# Variants of a minibinder against a Chryseobacterium DUF1573 domain-containing protein

The target is a DUF1573 domain-containing protein from Chryseobacterium.

Target sequence: MKTYICIFFLCLLSCKEEKITNKSRFNLKNSDEIYKKISKIPDNQLTKIEIPEFIDLDTINGDNKTVNITIRNKGNRNLTSLTIKPPCSCNEVSKYDSVMLPNTSQTFSVNMKFDKIGNFYQGITVYGSFYPYIKKIYVEGYRKK

Starting binder sequence: DSPIEDILKLLDEEENIDELAEYFHLFSYVLILEGKKDKKKVEKYIEILKKAKETYIEKIRKEDEELAKEMEEFYKKAMKELEEIKNQ

Predicted structure:
């Protein structure tokens, strides 16, 4: 391998850490606190939710897009500890209620960021007192400009 | 159907190591919760957690050794909890 290729690979390791700045780093302590609360809820006290599995934005222009998401508590118990984690800390999430009564809905928004032209595929993660504790919403599309 | 199978699907499909670590973390708590509800299955859950550690923490280690070390520390704690349930 030529010398500049070796330098490029070392730069990729540094860029990997820099590229992670557009994504939420896993934080064991924060996640541990959330899951401890959720795991104390017995199975018969978990609710059911309805949330989109996929959102196709088709073609967009620009480096961001605000996506509206509606979540419904379909069960007969309160949804508690609702937590919306976007793929990057730079993704703004609108204010939302962490507690939802049975058979209610709410809409929140996420400002998704796209740093490259081309296809994108990003996940928004949802935690809460619902079966099975975690769901993922996949946002896909193509950034033209 | 159990949350174990639903979360395993997320683990198998996830290529981002930070999300994989988060799913492994949740998975371990779910195994503990399910073990508390049905002690007869705890030895099975211990075996499942050992296999998951070998598969998913090693995948994390290839990209981020520090994160893998953190996940190993959590794995040890989760395994200890499952062993305590087994011995009750």
């Amino acid at each position: 391998m030529k010398t500049y290729i070796c330098i490029f690979f070392l730069c990729l390791l540094s860029c990997k850490e820099e590229k992670i700045t557009n994504k939420s780093r896993f934080n064991l302590k924060n996640s541990d606190e959330i899951y401890k609360k959720i795991s104390k809820i017995p199975d018969n006290q978990l609710t059911k939710i309805e949330i989109p599995e996929f959102i196709d934005l088709d073609t967009i222009n620009g480096d961001n897009k605000t996506v509206n998401i509606t979540i419904r508590n379909k069960g007969n118990r309160n949804l508690t500890s609702l937590t919306i984690k976007p793929p990057c800390s730079c993704n703004e999430v609108s204010k939302y209620d962490s507690v939802m009564l049975p058979n209610t809905s709410q809409t929140f928004s996420v400002n998704m960021k796209f740093d490259k032209i081309g296809n994108f595929y990003q996940g928004i993660t949802v935690y809460g007192s619902f079966y099975p504790y975690i769901k993922k919403i996949y946002v896909e599309g193509y950034r033209k400009k | 159907d159990s949350p174990i199978e639903d979360i395993l699907k997320l683990l198998d499909e996830e290529e981002n190591i930070d999300e994989l670590a988060e799913y492994f973390h949740l998975f371990s708590y779910v195994l503990i919760l399910e073990g508390k509800k049905d002690k007869k299955k705890v030895e099975k859950y211990i075996e499942i957690l050992k296999k998951a550690k070998e598969t998913y923490i090693e995948k994390i280690r290839k990209e981020d050794e520090e994160l893998a070390k953190e996940m190993e520390e959590f794995y040890k704690k989760a395994m200890k909890e499952l062993e305590e349930i087994k011995n009750q």

All structures and shifts in binding described here are computed predictions, and none has been checked by experiment.

(1) The first mutant carries D18A+Y29R, both in helix 2. D18 forms a salt bridge with target R25 and touches F26, while Y29 hydrogen-bonds to target D32 and rests against Y35. When the pair is introduced, predicted binding declines, so the starting sequence remains the working design. No reliable bound arrangement emerges, and neither change can be blamed alone.

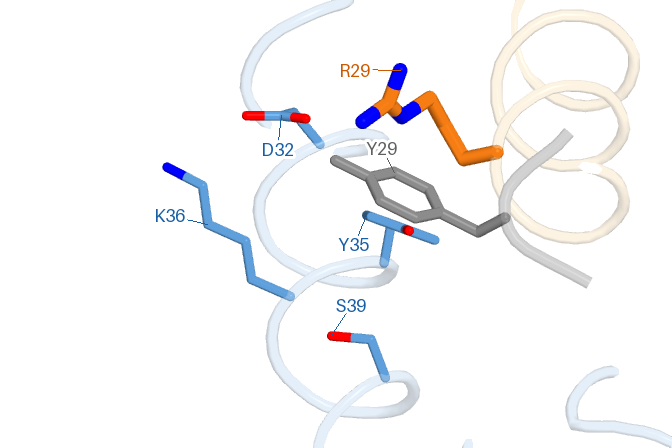
Y29R with target D32, Y35, K36 and S39, showing the old side chain in gray, the new one in orange and target residues in blue. Here and below, any dashes link polar atoms that lie close in one sampled model; the description keeps to bonds found in a majority of the models.

(2) E22K reverses the charge of a helix 2 residue that pairs with target K85, hydrogen-bonds to Y127 and touches F26. This mutant is expected to bind less avidly than the working design and is dropped. Its placement is uncertain, but repulsion from target K85 is a plausible cause.

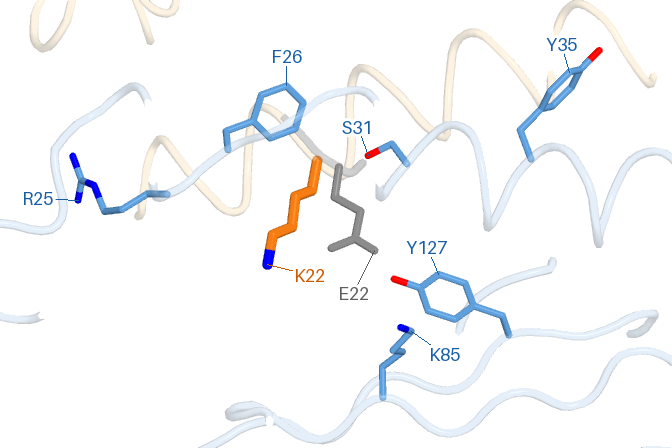
E22K with target F26, K85 and Y127.

(3) E63D shortens a helix 3 side chain that has no consistent contact with the target. The change seems not to matter for predicted binding and is not kept. Although a few contacts shift elsewhere, D63 also stays free of the target, which probably explains the tolerance.

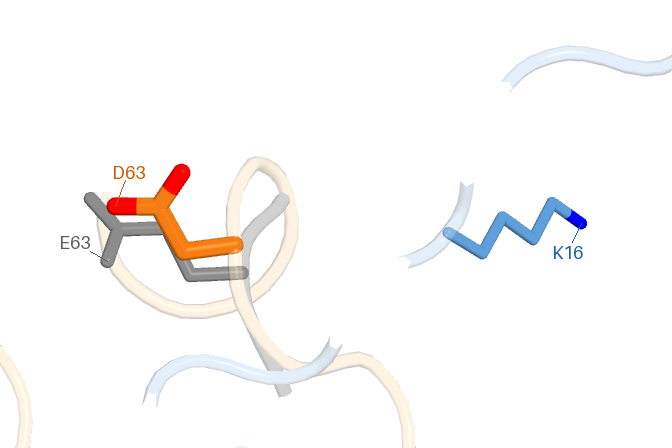
E63D with target K16.

(4) E22G+Y23I alters neighbors in helix 2. E22 engages target F26, K85 and Y127, while Y23 lies against target I134 and hydrogen-bonds to K136. Should both changes be made, recognition is predicted to improve, and this mutant becomes the working design. G22 only grazes target S31, I23 only grazes target I134, and binder E19 takes over the salt bridge to target K85. Reduced bulk may let the helix settle better, though the two contributions cannot be separated.

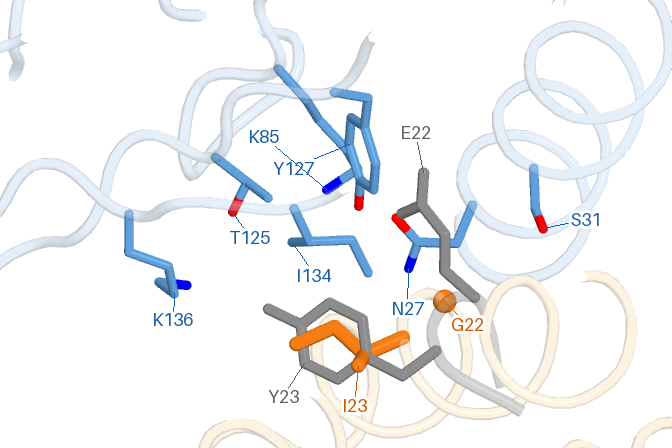
E22G+Y23I with target S31, K85, Y127, I134 and K136.

(5) L33K replaces a helix 2 leucine that rests on target Y133. When it enters the working design, predicted binding improves greatly, and the change is carried forward. The binder repositions, and K33 forms a salt bridge with target D43 and hydrogen bonds to Y133 and the I41 backbone. This polar, acidic site appears to suit a long cationic side chain, which can make bonds that leucine cannot.

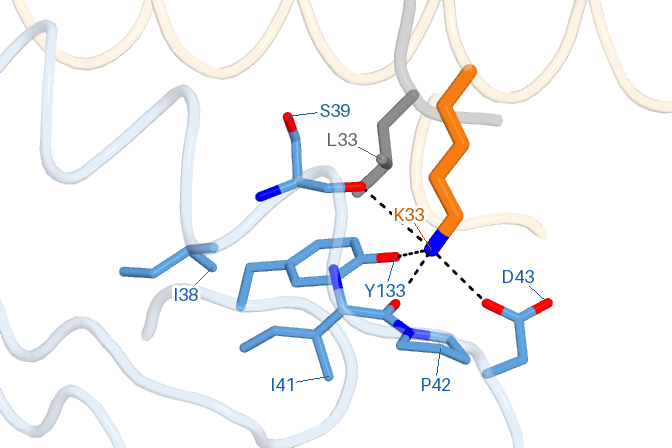
L33K with target I41, D43 and Y133.

(6) P3T+Y29A changes helices 1 and 2. P3 touches target Y131 and Y133, while Y29 hydrogen-bonds to target D32 and lies along Y35 and K36. The mutant is expected to bind far less avidly and is set aside. In a shifted pose, T3 meets target P132, A29 meets target S39, and binder S2 and D6 lose their hydrogen bonds to target Y131. Removing the tyrosine may release an anchor, but the proline change could also contribute.

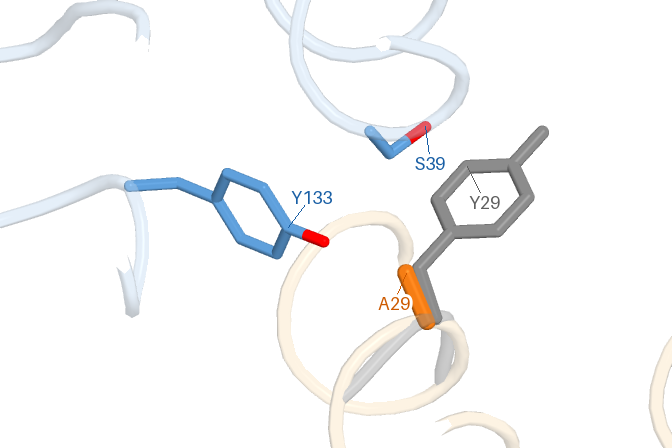
Y29A with target S39 and Y133, the old binder superimposed on the new pose.

(7) D64L places a hydrophobic side chain at a loop position that has no stable target contact in the working design. The change seems to hurt predicted binding severely and is rejected. The complex cannot be modelled with confidence, so contacts offer no explanation.

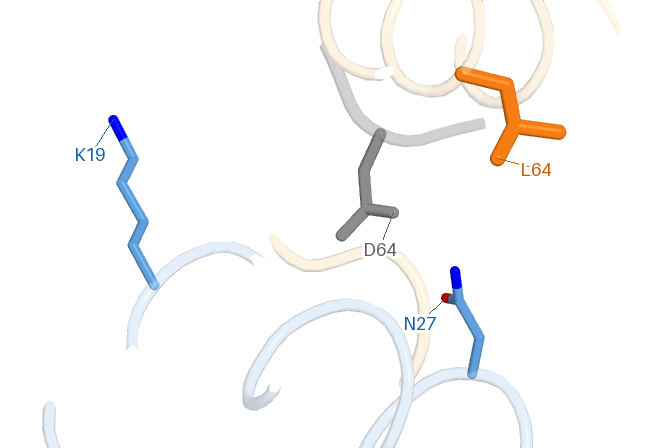
D64L with target K19 and N27.

(8) E19K reverses a helix 2 charge that pairs with target K85 and hydrogen-bonds to T125. Should it be made, recognition is predicted to deteriorate sharply, so the working design stands. K19 instead touches target P87 and hydrogen-bonds to the G123 backbone. A positive charge is probably unwelcome so near target K85.

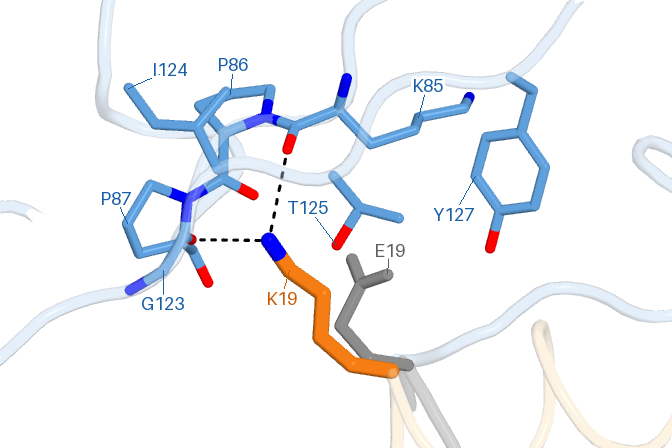
E19K with target K85, P87, G123 and T125.

(9) D64M substitutes methionine for the loop aspartate, which has no lasting partner on the target. When it is introduced, predicted binding declines steeply, and D64 is retained. M64 finds no partner either, yet the binder moves and loses hydrogen bonds to target Y131. As leucine also fares badly, the aspartate may act indirectly, through loop shape or overall charge.

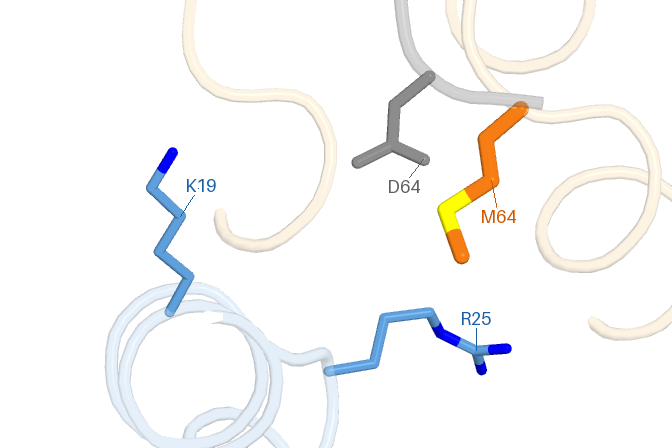
D64M with target K19 and R25.

(10) E19A removes the carboxylate that engages target K85 and T125. This mutant is expected to bind far more avidly and becomes the working design. A19 merely brushes target T125, Y127 and K136, but binder I23 gains a backbone hydrogen bond to target Y127, and binder L26 reaches target I38. Since alanine outperforms both glutamate and lysine, a close fit here seems to be worth more than a salt bridge.

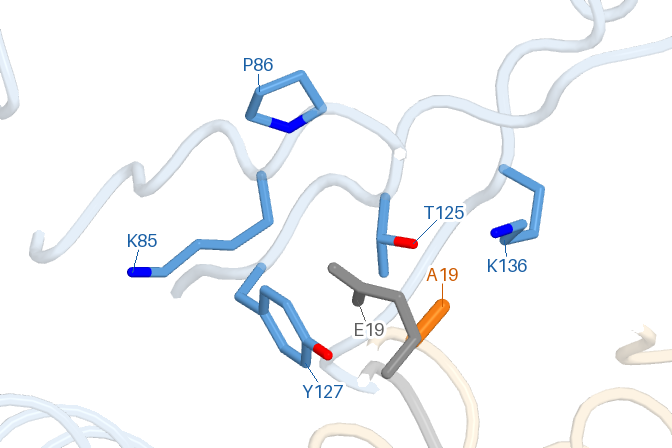
E19A with target K85, T125, Y127 and K136.

(11) L26V shortens a helix 2 residue nestled among target Y35, I38, S39, Y127 and I134. The change appears to weaken predicted binding and is not adopted. V26 keeps target I38, Y127 and I134 and adds Y133, but loses Y35 and S39. Valine probably lacks the reach to span the target's helix and strands as fully as leucine.

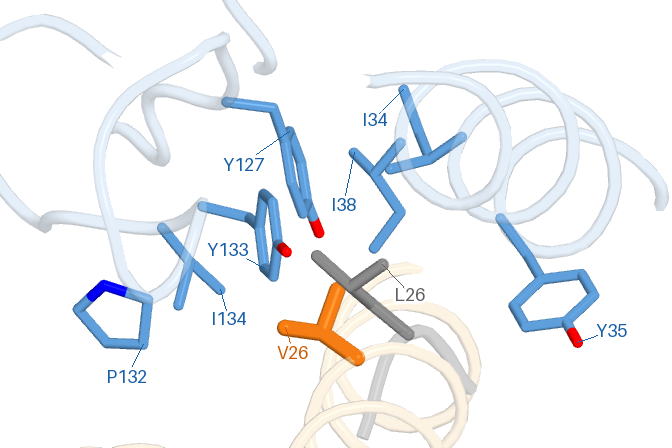
L26V with target Y35, I38, Y127, Y133 and I134.

(12) K33R exchanges the lysine that bonds to target D43, Y133 and the I41 backbone. Should arginine take its place, recognition is predicted to continue essentially unaltered, and K33 stays. R33 hydrogen-bonds to target Y133 and the backbones of S39 and I41, but lacks the salt bridge. The added backbone bond may offset that loss.

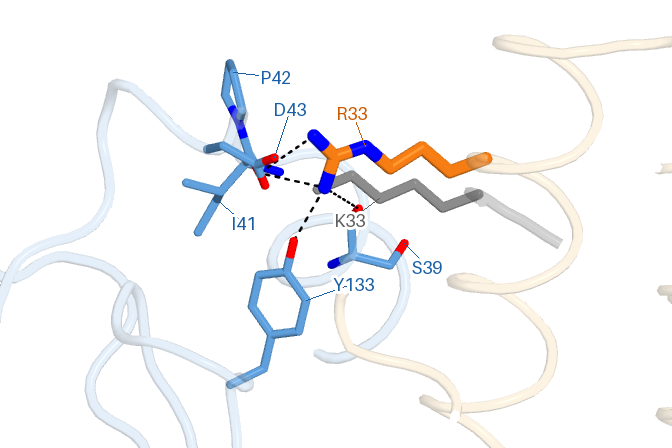
K33R with target S39, I41, D43 and Y133.

(13) G22E+I23Y restores two starting residues. G22 lightly touches target Y35 and Y127, while I23 contacts target T125 and I134 and makes a backbone hydrogen bond to Y127. When the pair is introduced, predicted binding declines, so G22 and I23 remain. E22 regains target K85 and Y23 hydrogen-bonds to target T125, but binder H25 and L26 lose contact with target Y35 and I38, respectively. The larger side chains may make their bonds at the expense of neighboring packing.

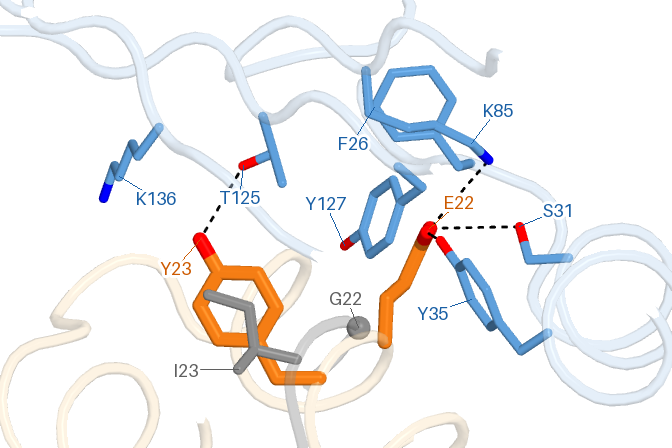
G22E+I23Y with target Y35, K85, T125 and Y127.

(14) D6E lengthens a helix 1 residue that hydrogen-bonds to target Y131 and touches P132. The mutant is expected to bind about as avidly as the working design and is not carried forward. E6 keeps the contact with target P132 without the hydrogen bond, suggesting that this bond contributes little.

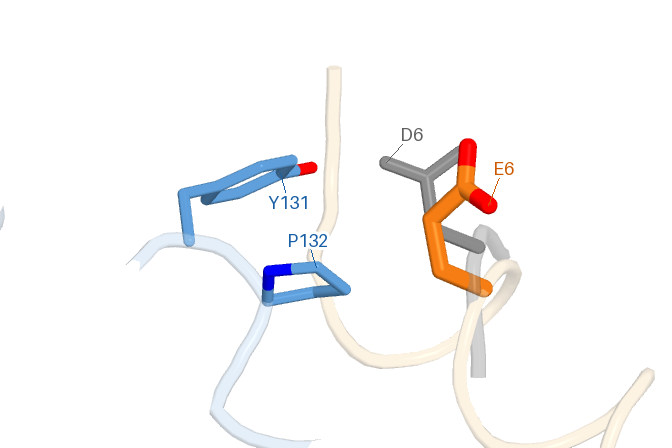
D6E with target Y131 and P132.

(15) Y29R, now alone, replaces the tyrosine that hydrogen-bonds to target D32 and lies along Y35 and K36. The change seems to harm predicted binding greatly, and Y29 is kept. The binder shifts, with R29 bonding to target D43, Y133 and the S39 backbone, while hydrogen bonds to target Y131 disappear. Together with the alanine-containing mutant, this suggests that the tyrosine holds helix 2 in register on the target.

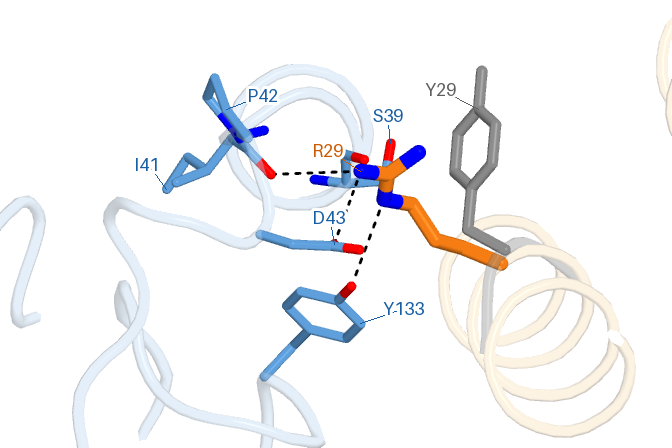
Y29R with target S39, D43 and Y133, the old binder superimposed on the new pose.

(16) D6S removes the charge from the aspartate that contacts target Y131 and P132. Should it be made, predicted recognition holds roughly steady, and the working design is unchanged. S6 touches target P132 but makes no bond to Y131, so neither the charge nor that bond appears essential.

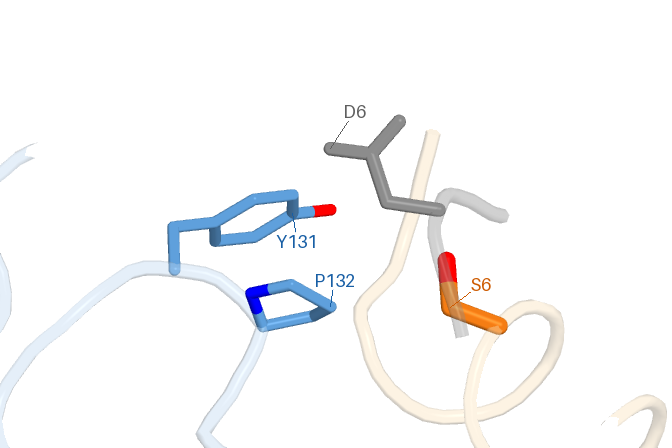
D6S with target Y131 and P132.

The best design overall is mutant 10, which carries E19A+E22G+Y23I+L33K. It is predicted to bind far better than the starting binder, and its interface is modelled with confidence.

Final binder sequence: DSPIEDILKLLDEEENIDALAGIFHLFSYVLIKEGKKDKKKVEKYIEILKKAKETYIEKIRKEDEELAKEMEEFYKKAMKELEEIKNQ

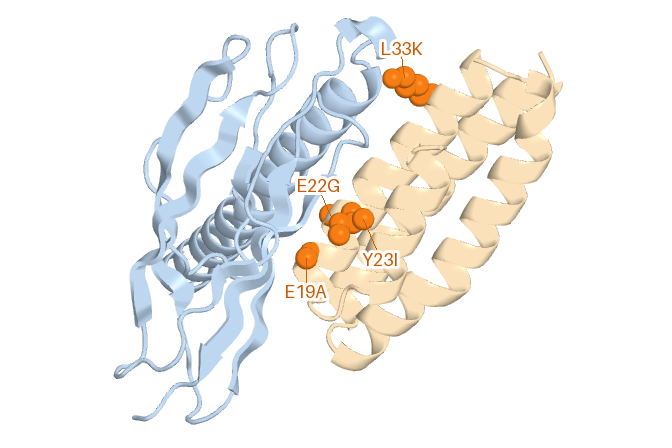
The final complex, with the target in pale blue, the binder in pale orange and side chains that differ from the start as orange spheres.

The predictions favor an interface carried by binder helix 2. They prefer leucine to valine at position 26, between target Y35, I38, Y127 and I134. They also favor tyrosine at 29, against target D32, Y35 and K36, and lysine or arginine at 33, bonding to target Y133 and the I41 backbone. Earlier in the helix, smaller uncharged residues do best even at the cost of polar bonds: alanine at 19, and glycine at 22 with isoleucine at 23, the last two tested only as a pair. Helix 1 adds contacts along target Y131 to I134, and its position 6 accepts aspartate, glutamate or serine. The changes to avoid in the binder, by these predictions, are lysine at 19 or 22 near target K85, arginine and probably alanine at 29, and leucine or methionine in place of D64, even though that loop residue makes no consistent contact in the final complex.